An antibody Fv against a Uma2 family endonuclease

A leucine on a beta strand, offering a hydrophobic foothold among largely polar neighbours, was the most distinctive residue of this site on a Uma2 family endonuclease from Cyanophyceae. All structures and outcomes here were computational predictions, untested by experiment.

Target: MLLIEVADSTLLSDRQIKAQIYARADIADYWILDVNRREVLVFREPTPDGYRQLNTQPVNAAIAPLAFPNIPIPLTQLLLQSVG

Starting Fv: VH: DVQLQESGPSLVKPSQTLSLTCSVTGDSVSLSTWSWIRKFPGNRLEYMGYVASDGSTYYNPSLKSRISITRDTSKNQYYLDLNSVTTEDTATYYCANLNQGYWGQGTLVTVSA VL: DIVLTQSPATLSVTPGNSVSLSCRASQSVGLFLHWYQQKSHESPRLLIKAVSQLMSGIPSRFSGSGSGTDFTLSINSVETEDFGMYFCQQDFTEPYTFGGGTKLEIK

Predicted starting complex, target first:
Amino acid sequence: MLLIEVADSTLLSDRQIKAQIYARADIADYWILDVNRREVLVFREPTPDGYRQLNTQPVNAAIAPLAFPNIPIPLTQLLLQSVG
Amino acid sequence: DVQLQESGPSLVKPSQTLSLTCSVTGDSVSLSTWSWIRKFPGNRLEYMGYVASDGSTYYNPSLKSRISITRDTSKNQYYLDLNSVTTEDTATYYCANLNQGYWGQGTLVTVSA
Amino acid sequence: DIVLTQSPATLSVTPGNSVSLSCRASQSVGLFLHWYQQKSHESPRLLIKAVSQLMSGIPSRFSGSGSGTDFTLSINSVETEDFGMYFCQQDFTEPYTFGGGTKLEIK
């Protein structure tokens, strides 16, 4: 399951709290779109203690969801839709 | 290629304002978060603050109201003002985009009577 | 403020040998720990982001591991170009902080 959230202005410590909740819920693929930093935080490998993997990607990248590894999603398309 | 370059005086007298400019090429100042960091003699690095893409700022409480970070999106520049400097403010000053790992070359500013 | 303590302060190594550099945080920073290299008269260079994400153009002999409070930068088979200062940095909570650095020097 993929969960995507938009962050407009938050501390990274607050994002860690949310990430721990979703990791305990066994959400395999969790993305945070950070419009202010122009990056996407990709959390993977959930455990009861949190995610074990974090990769950051620039907004000009494309990322494939774990569930659909052959379908990269251009991140600029997600940010254009989220900004509205 | 993204490039950052600091410019400004290399010598400032105590009690004056230290003013630096960061000129950015290859990316837009309005589209990212841009930081100032300084390195003291003895290799200690201090994060000073940032201006974010929405124009909001953060300043290290250690600098309190002495610091101001501003930008000019038409010139693609952002700025550091540090008021009421002392010799303790002698350092190499860097502008940087920390999230993407871009740093300027750094500029040594000496505060001396 | 989160204090990042790097050890050892100086590490002397013969080229070709492997080393590990330690960074310990005074409280958890999760995975928001980054590694920089700074050679003499150069600006800092981001090597590793988010504990283990190797930046583009950085040789694969560099790797990072850890989580929470204990982090390690490893260099497999040190080359002469690797000598210099290494800093860890956290952006988990403001103010962002840097470690005091480890100097990697030729033995």

Antibody residues are marked HC or LC for heavy or light chain and numbered sequentially along each chain; unmarked residues belong to the target. The leucine, Leu54, lay against LC Leu31, LC Phe32 and LC Ala50. Nearby, LC Lys49 formed a salt bridge with Glu39, LC Gln53 hydrogen bonded to Thr56, and LC Phe92 met the helical residues Ser13 and Gln16. The heavy chain covered Asn36 through Glu39, pairing HC Asp27 with Arg38. Each mutant was built from the best design so far, the reference, and replaced it only if predicted to be better.

The first mutant, LC E94P, decreased predicted affinity. Proline still rested against Leu11, as the glutamate had, but LC Asp91 lost its contact with Leu12 and LC Leu31 lost its contact with target Gln53. The constrained proline backbone may have shifted how the light chain sat.

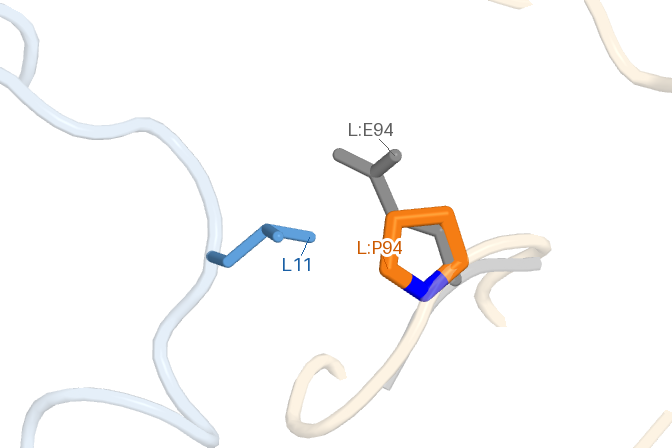
LC E94P beside target Leu11, with the old side chain in gray, the new one in orange and the target in blue. In every panel, a dashed line is a polar contact in that particular model; the discussion ignores those that don't recur across predictions.

LC K49H/E94I was predicted to destabilize the complex severely. LC Lys49 had paired with Glu39 and leaned on Thr56, while LC Glu94 had touched Leu11. The mutant could not be placed reliably. A shorter, mostly neutral histidine would probably fail to keep the salt bridge, although either mutation could have contributed.

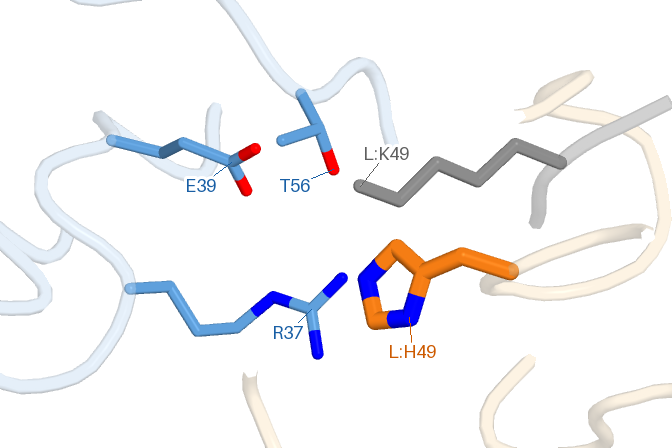
LC K49H with target Arg37, Glu39 and Thr56.

With LC F92L, predicted affinity increased, and this became the reference. The phenylalanine had contacted Ser13 and Gln16 and made a main-chain hydrogen bond to Ser13. Leucine gave up that bond but kept both packing contacts and added Leu12, suggesting that a smaller, branched hydrophobe fitted the helix better.

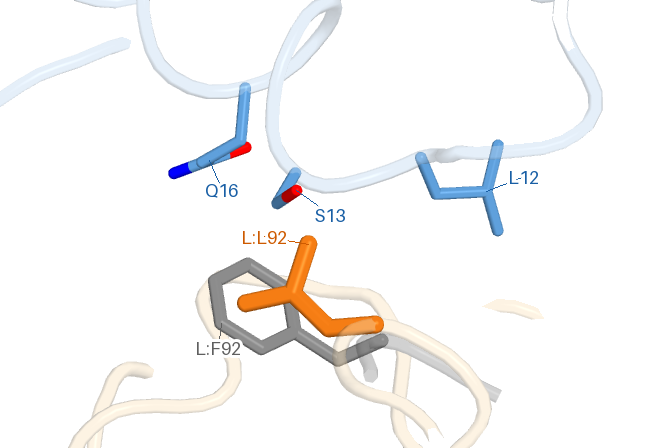
LC F92L with target Leu12, Ser13 and Gln16.

Combining HC L31F with LC L31V/Y96K sharply decreased predicted affinity. The original residues had engaged target Arg38, the Gln53 and Leu54 pair, and Arg37, respectively, and no dependable arrangement emerged without them. Lysine in place of a tyrosine that hydrogen bonded to Arg37 could have introduced charge repulsion, but its effect was not isolated.

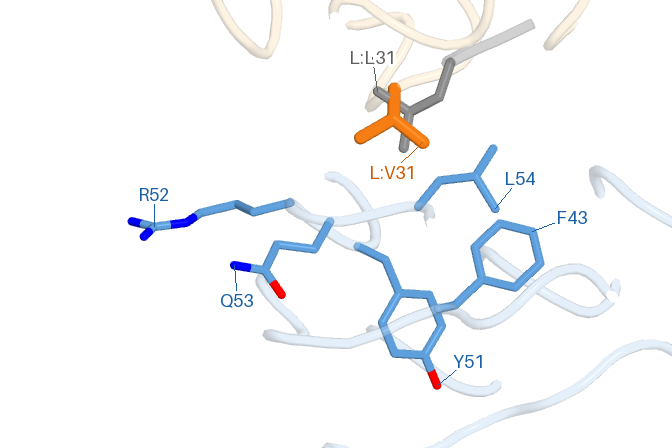
LC L31V with target Phe43 and Tyr51 through Leu54.

HC T33Y/S53L with LC V51A left predicted affinity essentially unchanged, so the reference stood. Both heavy-chain positions traded hydrogen bonds to Asn36 for packing, the tyrosine against Arg37 and the leucine against Val35 and Asn36. LC position 51 made no lasting contact either way, and LC Lys49 gained a hydrogen bond to Thr56. Gains and losses may have cancelled.

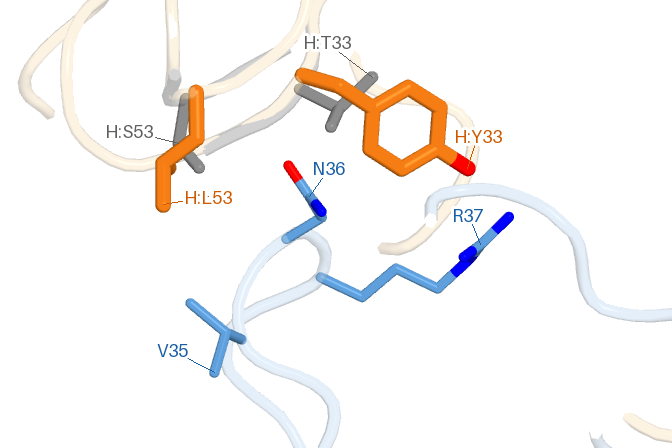
HC T33Y/S53L with target Val35, Asn36 and Arg37.

HC T33S together with LC F32Y was predicted to destabilize the complex. Serine only grazed Asn36 and Arg37, where threonine had hydrogen bonded to the Asn36 backbone. The tyrosine retained the phenylalanine's contacts with Leu12 and Leu54 but lost Gln16, so each chain gave something up.

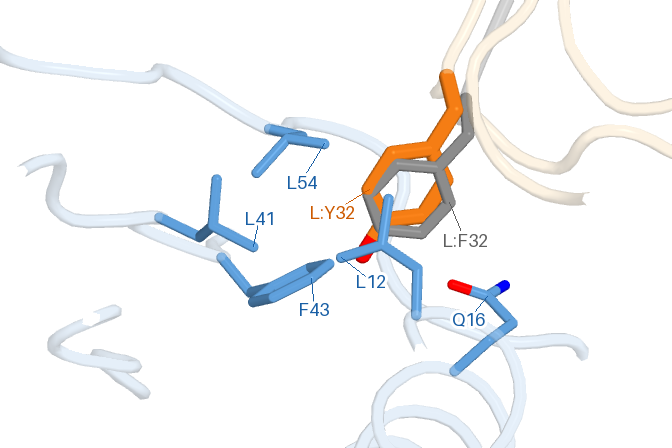
LC F32Y with target Leu12, Gln16, Leu41, Phe43 and Leu54.

For LC V51A/E94Q, predicted affinity decreased steeply, and the binding geometry became uncertain. The old contacts did not explain this: LC Val51 had no persistent partner, and LC Glu94 only brushed Thr10 and Leu11. Losing a negative charge near an arginine-rich site was one possible cause.

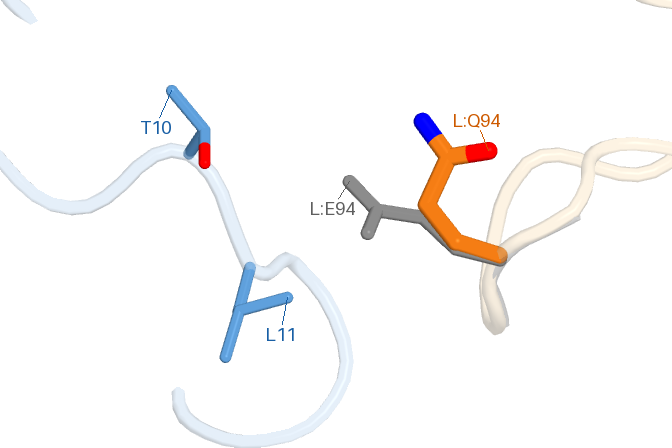
LC E94Q, laid onto the reference pose, with target Thr10 and Leu11.

LC L31G/L92Y brought a large decrease in predicted affinity, with no trustworthy model of the complex. Glycine removed the side chain that had covered target Gln53 and Leu54, while tyrosine put a bulky ring where leucine had fitted against Leu12, Ser13 and Gln16. Packing on both strand and helix may have suffered.

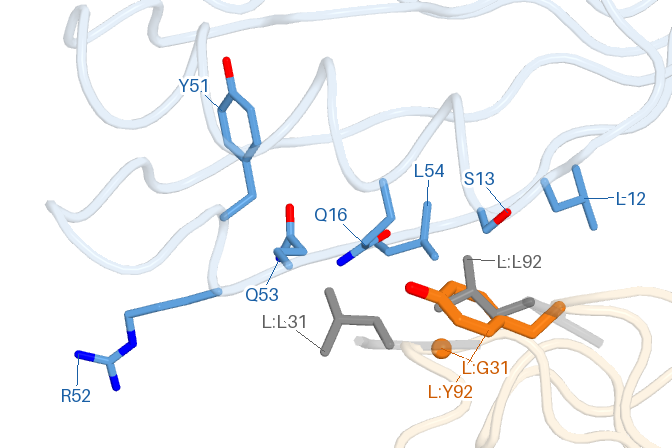
LC L31G/L92Y with target Leu12, Ser13, Gln16 and Tyr51 through Leu54.

LC G30P/A50V was predicted to stabilize the complex, and both mutations were carried forward. Proline settled against Gln16, which glycine had scarcely reached. Valine kept the alanine's contact with Leu54 and extended to Thr56, and LC Lys49 gained a hydrogen bond to that threonine. Modest additions of nonpolar bulk seemed to fill available space, though their separate contributions were unknown.

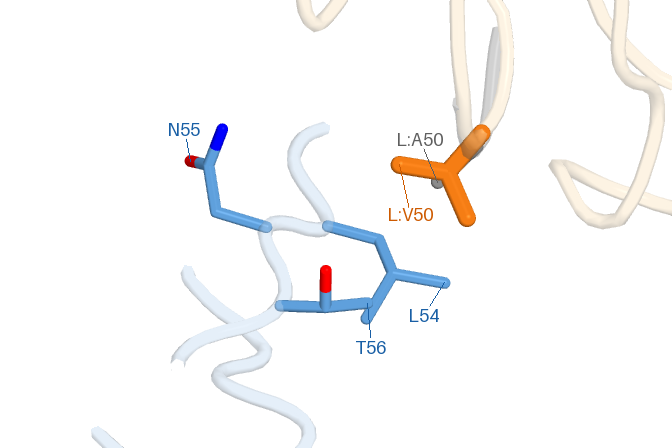
LC A50V with target Leu54, Asn55 and Thr56.

Pairing HC G101E with LC S52R increased predicted affinity and gave the next reference. Neither original residue had a steady contact, nor did the new glutamate, but the long LC Arg52 reached the backbone of target Arg52 with a hydrogen bond. Elsewhere, HC Thr33 gained a hydrogen bond to Asn36, HC Leu98 packed against Arg37 and LC Gln53 against Thr56, while HC Leu31 lost its packing with Arg38 and HC Asn99 with Glu39. The benefit could have come from either mutation or from this broader resettling.

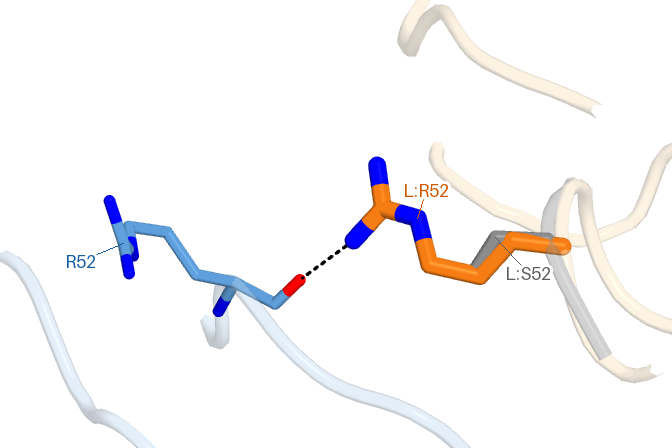
LC S52R with target Arg52.

LC F32Y, this time alone, greatly decreased predicted affinity. The phenylalanine had sat among Leu12, Gln16 and Leu54, and with tyrosine the Fv found no convincing position. Since the only difference was a hydroxyl, this largely nonpolar pocket probably lacked either room or a hydrogen-bonding partner for it.

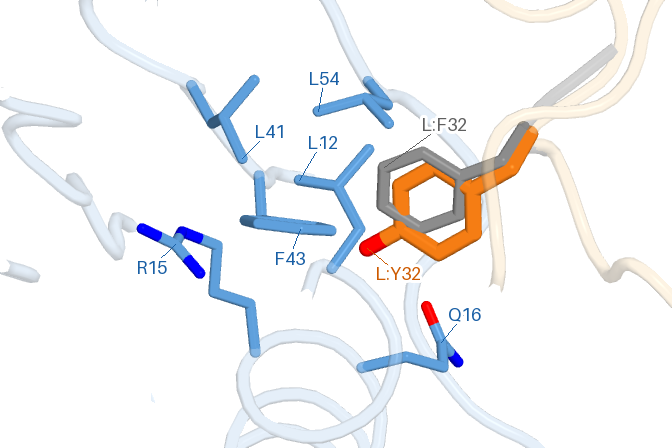
LC F32Y, laid onto the reference pose, with target Leu12, Arg15, Gln16, Leu41, Phe43 and Leu54.

The mutant carrying HC D27Y and LC P30L was predicted to destabilize the complex strongly. Its contacts could not be read with confidence. Tyrosine removed the charge that had paired with Arg38, and leucine replaced the compact, rigid proline against Gln16; either loss might have been costly.

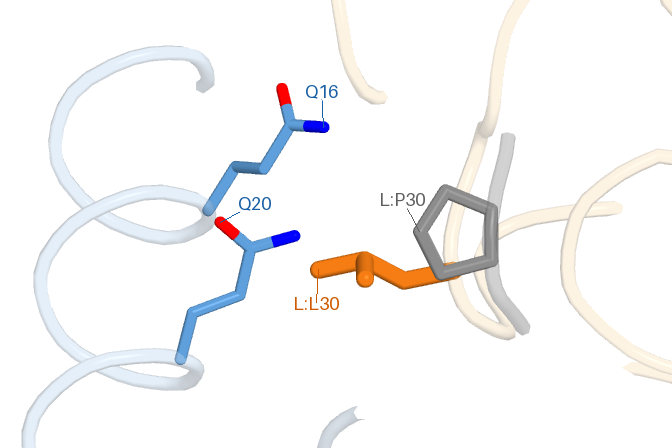
LC P30L with target Gln16 and Gln20.

With HC L98Q and LC F32T, predicted affinity again decreased sharply, leaving the interface unresolved. HC Leu98 had lain against Asn36 and Arg37, and LC Phe32 had spanned Leu12, Gln16 and Leu54. Threonine was probably too small to bridge helix and strand, although the more polar heavy-chain residue may also have mattered.

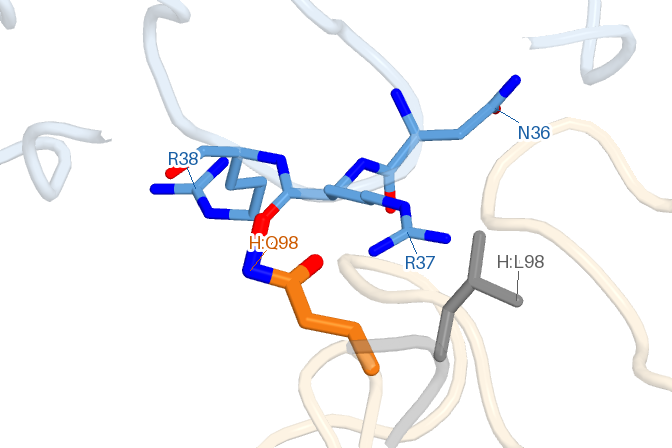
HC L98Q with target Asn36, Arg37 and Arg38.

LC L31Q/K49T was predicted to be highly destabilizing and yielded no reliable docking. Glutamine put a polar group where leucine had covered target Gln53 and Leu54. Threonine could not reproduce the lysine's salt bridge to Glu39, and likely lacked the reach for its hydrogen bond and packing with Thr56.

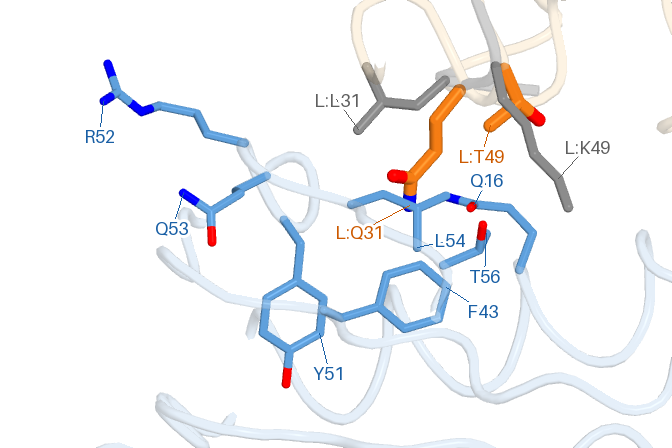
LC L31Q/K49T, laid onto the reference pose, with target Phe43, Gln53, Leu54 and Thr56.

HC S53L plus LC Q53W decreased predicted affinity by a wide margin. The leucine gained packing with Val35 and a backbone hydrogen bond to Asn36, which serine had only skimmed. Tryptophan, however, kept just the Asn55 contact, losing the glutamine's packing and hydrogen bonds with Thr56, and LC Leu92 came away from Gln16. The loss at Thr56 looked the likelier cause.

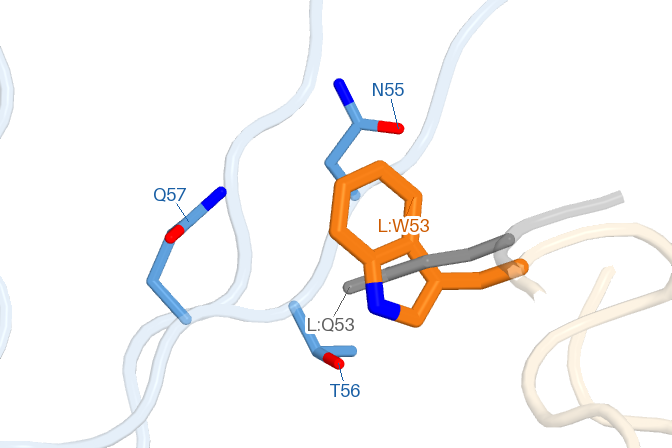
LC Q53W with target Asn55, Thr56 and Gln57.

HC S32A/S53L increased predicted affinity and was adopted as the reference. HC Leu53 again replaced a glancing contact with a backbone hydrogen bond to Asn36. HC Ala32 only brushed Arg38, where serine had brushed both Asn36 and Arg38. The new bond may have helped, and the result strengthened the suspicion that tryptophan had harmed the previous mutant.

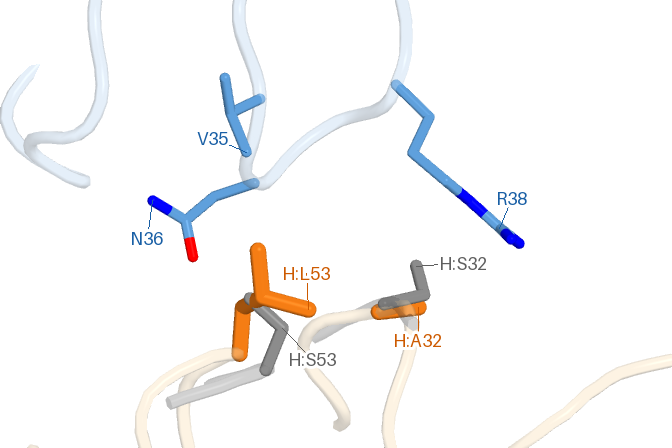
HC S32A/S53L with target Val35, Asn36 and Arg38.

HC T33S/L98G with LC Y96I was predicted to stabilize the complex, and all three were kept. Where threonine had hydrogen bonded to Asn36, serine packed against it and bonded to its backbone. Glycine surrendered the leucine's packing with Asn36 and Arg37, and isoleucine exchanged the tyrosine's hydrogen bond to Arg37 for contact with Leu12. HC Ala32 now rested on Arg38 and LC Phe32 reached Arg15 and Phe43, although LC Phe32 and LC Asp91 left Leu12, and LC Leu92 lost its packing with Ser13. Smaller side chains may have let the Fv reseat. HC T33S had earlier been part of an unfavorable pair, so its value may depend on its neighbours.

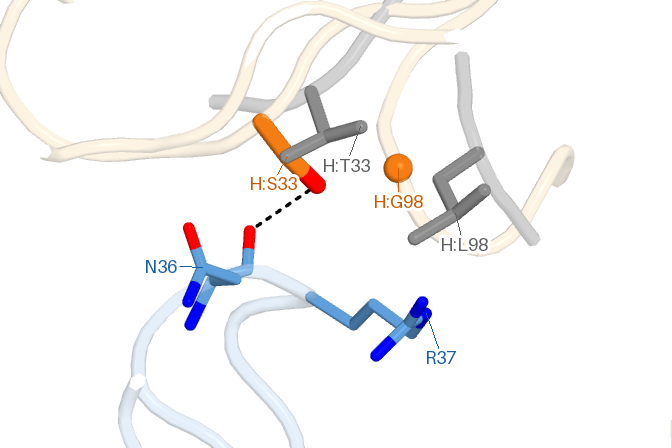
HC T33S/L98G with target Asn36 and Arg37.

HC Y50R with LC L31I produced a large decrease in predicted affinity and no well-defined complex. Arginine placed a positive charge near Arg37, which the tyrosine had lightly touched, and isoleucine moved the branch point of the side chain lying on target Gln53 and Leu54. Repulsion and poorer fit were both plausible.

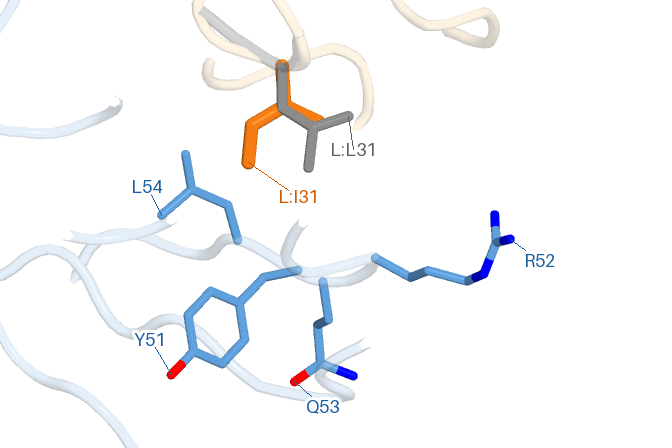
LC L31I, laid onto the reference pose, with target Tyr51, Arg52, Gln53 and Leu54.

The best design combined HC S32A/T33S/S53L/L98G/G101E with LC G30P/A50V/S52R/F92L/Y96I. Its predicted affinity was far above that of the starting Fv, and its interface was modelled with confidence.

Final Fv: VH: DVQLQESGPSLVKPSQTLSLTCSVTGDSVSLASWSWIRKFPGNRLEYMGYVALDGSTYYNPSLKSRISITRDTSKNQYYLDLNSVTTEDTATYYCANGNQEYWGQGTLVTVSA VL: DIVLTQSPATLSVTPGNSVSLSCRASQSVPLFLHWYQQKSHESPRLLIKVVRQLMSGIPSRFSGSGSGTDFTLSINSVETEDFGMYFCQQDLTEPITFGGGTKLEIK

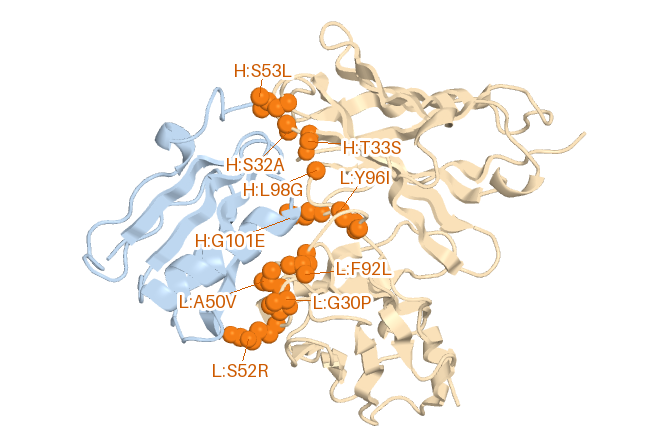
The whole final complex, with the target in pale blue, the antibody in pale orange and side chains that differ from the start as orange spheres.

Overall, the predictions favored a closely fitted nonpolar surface across the target's helix and strands. LC Leu31, LC Phe32 and LC Val50 surrounded Leu54, with the phenyl ring also reaching Arg15, Gln16, Leu41 and Phe43. Compact hydrophobes suited the helix: LC Pro30 and LC Leu92 against Gln16, and LC Ile96 against Leu12.

Around that patch, they favored complementary charges and hydrogen bonds. HC Asp27 paired with Arg38, LC Lys49 with Glu39 and LC Asp91 with Arg15, while LC Gln53 bonded to Thr56, HC Asn99 to Glu39 and LC Arg52 to the backbone of target Arg52. Near Asn36, the preferred combination used backbone hydrogen bonds from HC Ser33 and HC Leu53, with small residues at HC positions 32 and 98.

The clearest things to avoid were tyrosine at LC position 32 and proline at LC position 94, each tested alone. Combined mutations also argued, less directly, against replacing LC Leu31 or LC Glu94, breaking the salt bridges to Arg38 and Glu39, putting a bulky ring in place of LC Gln53, or adding positive charge beside Arg37.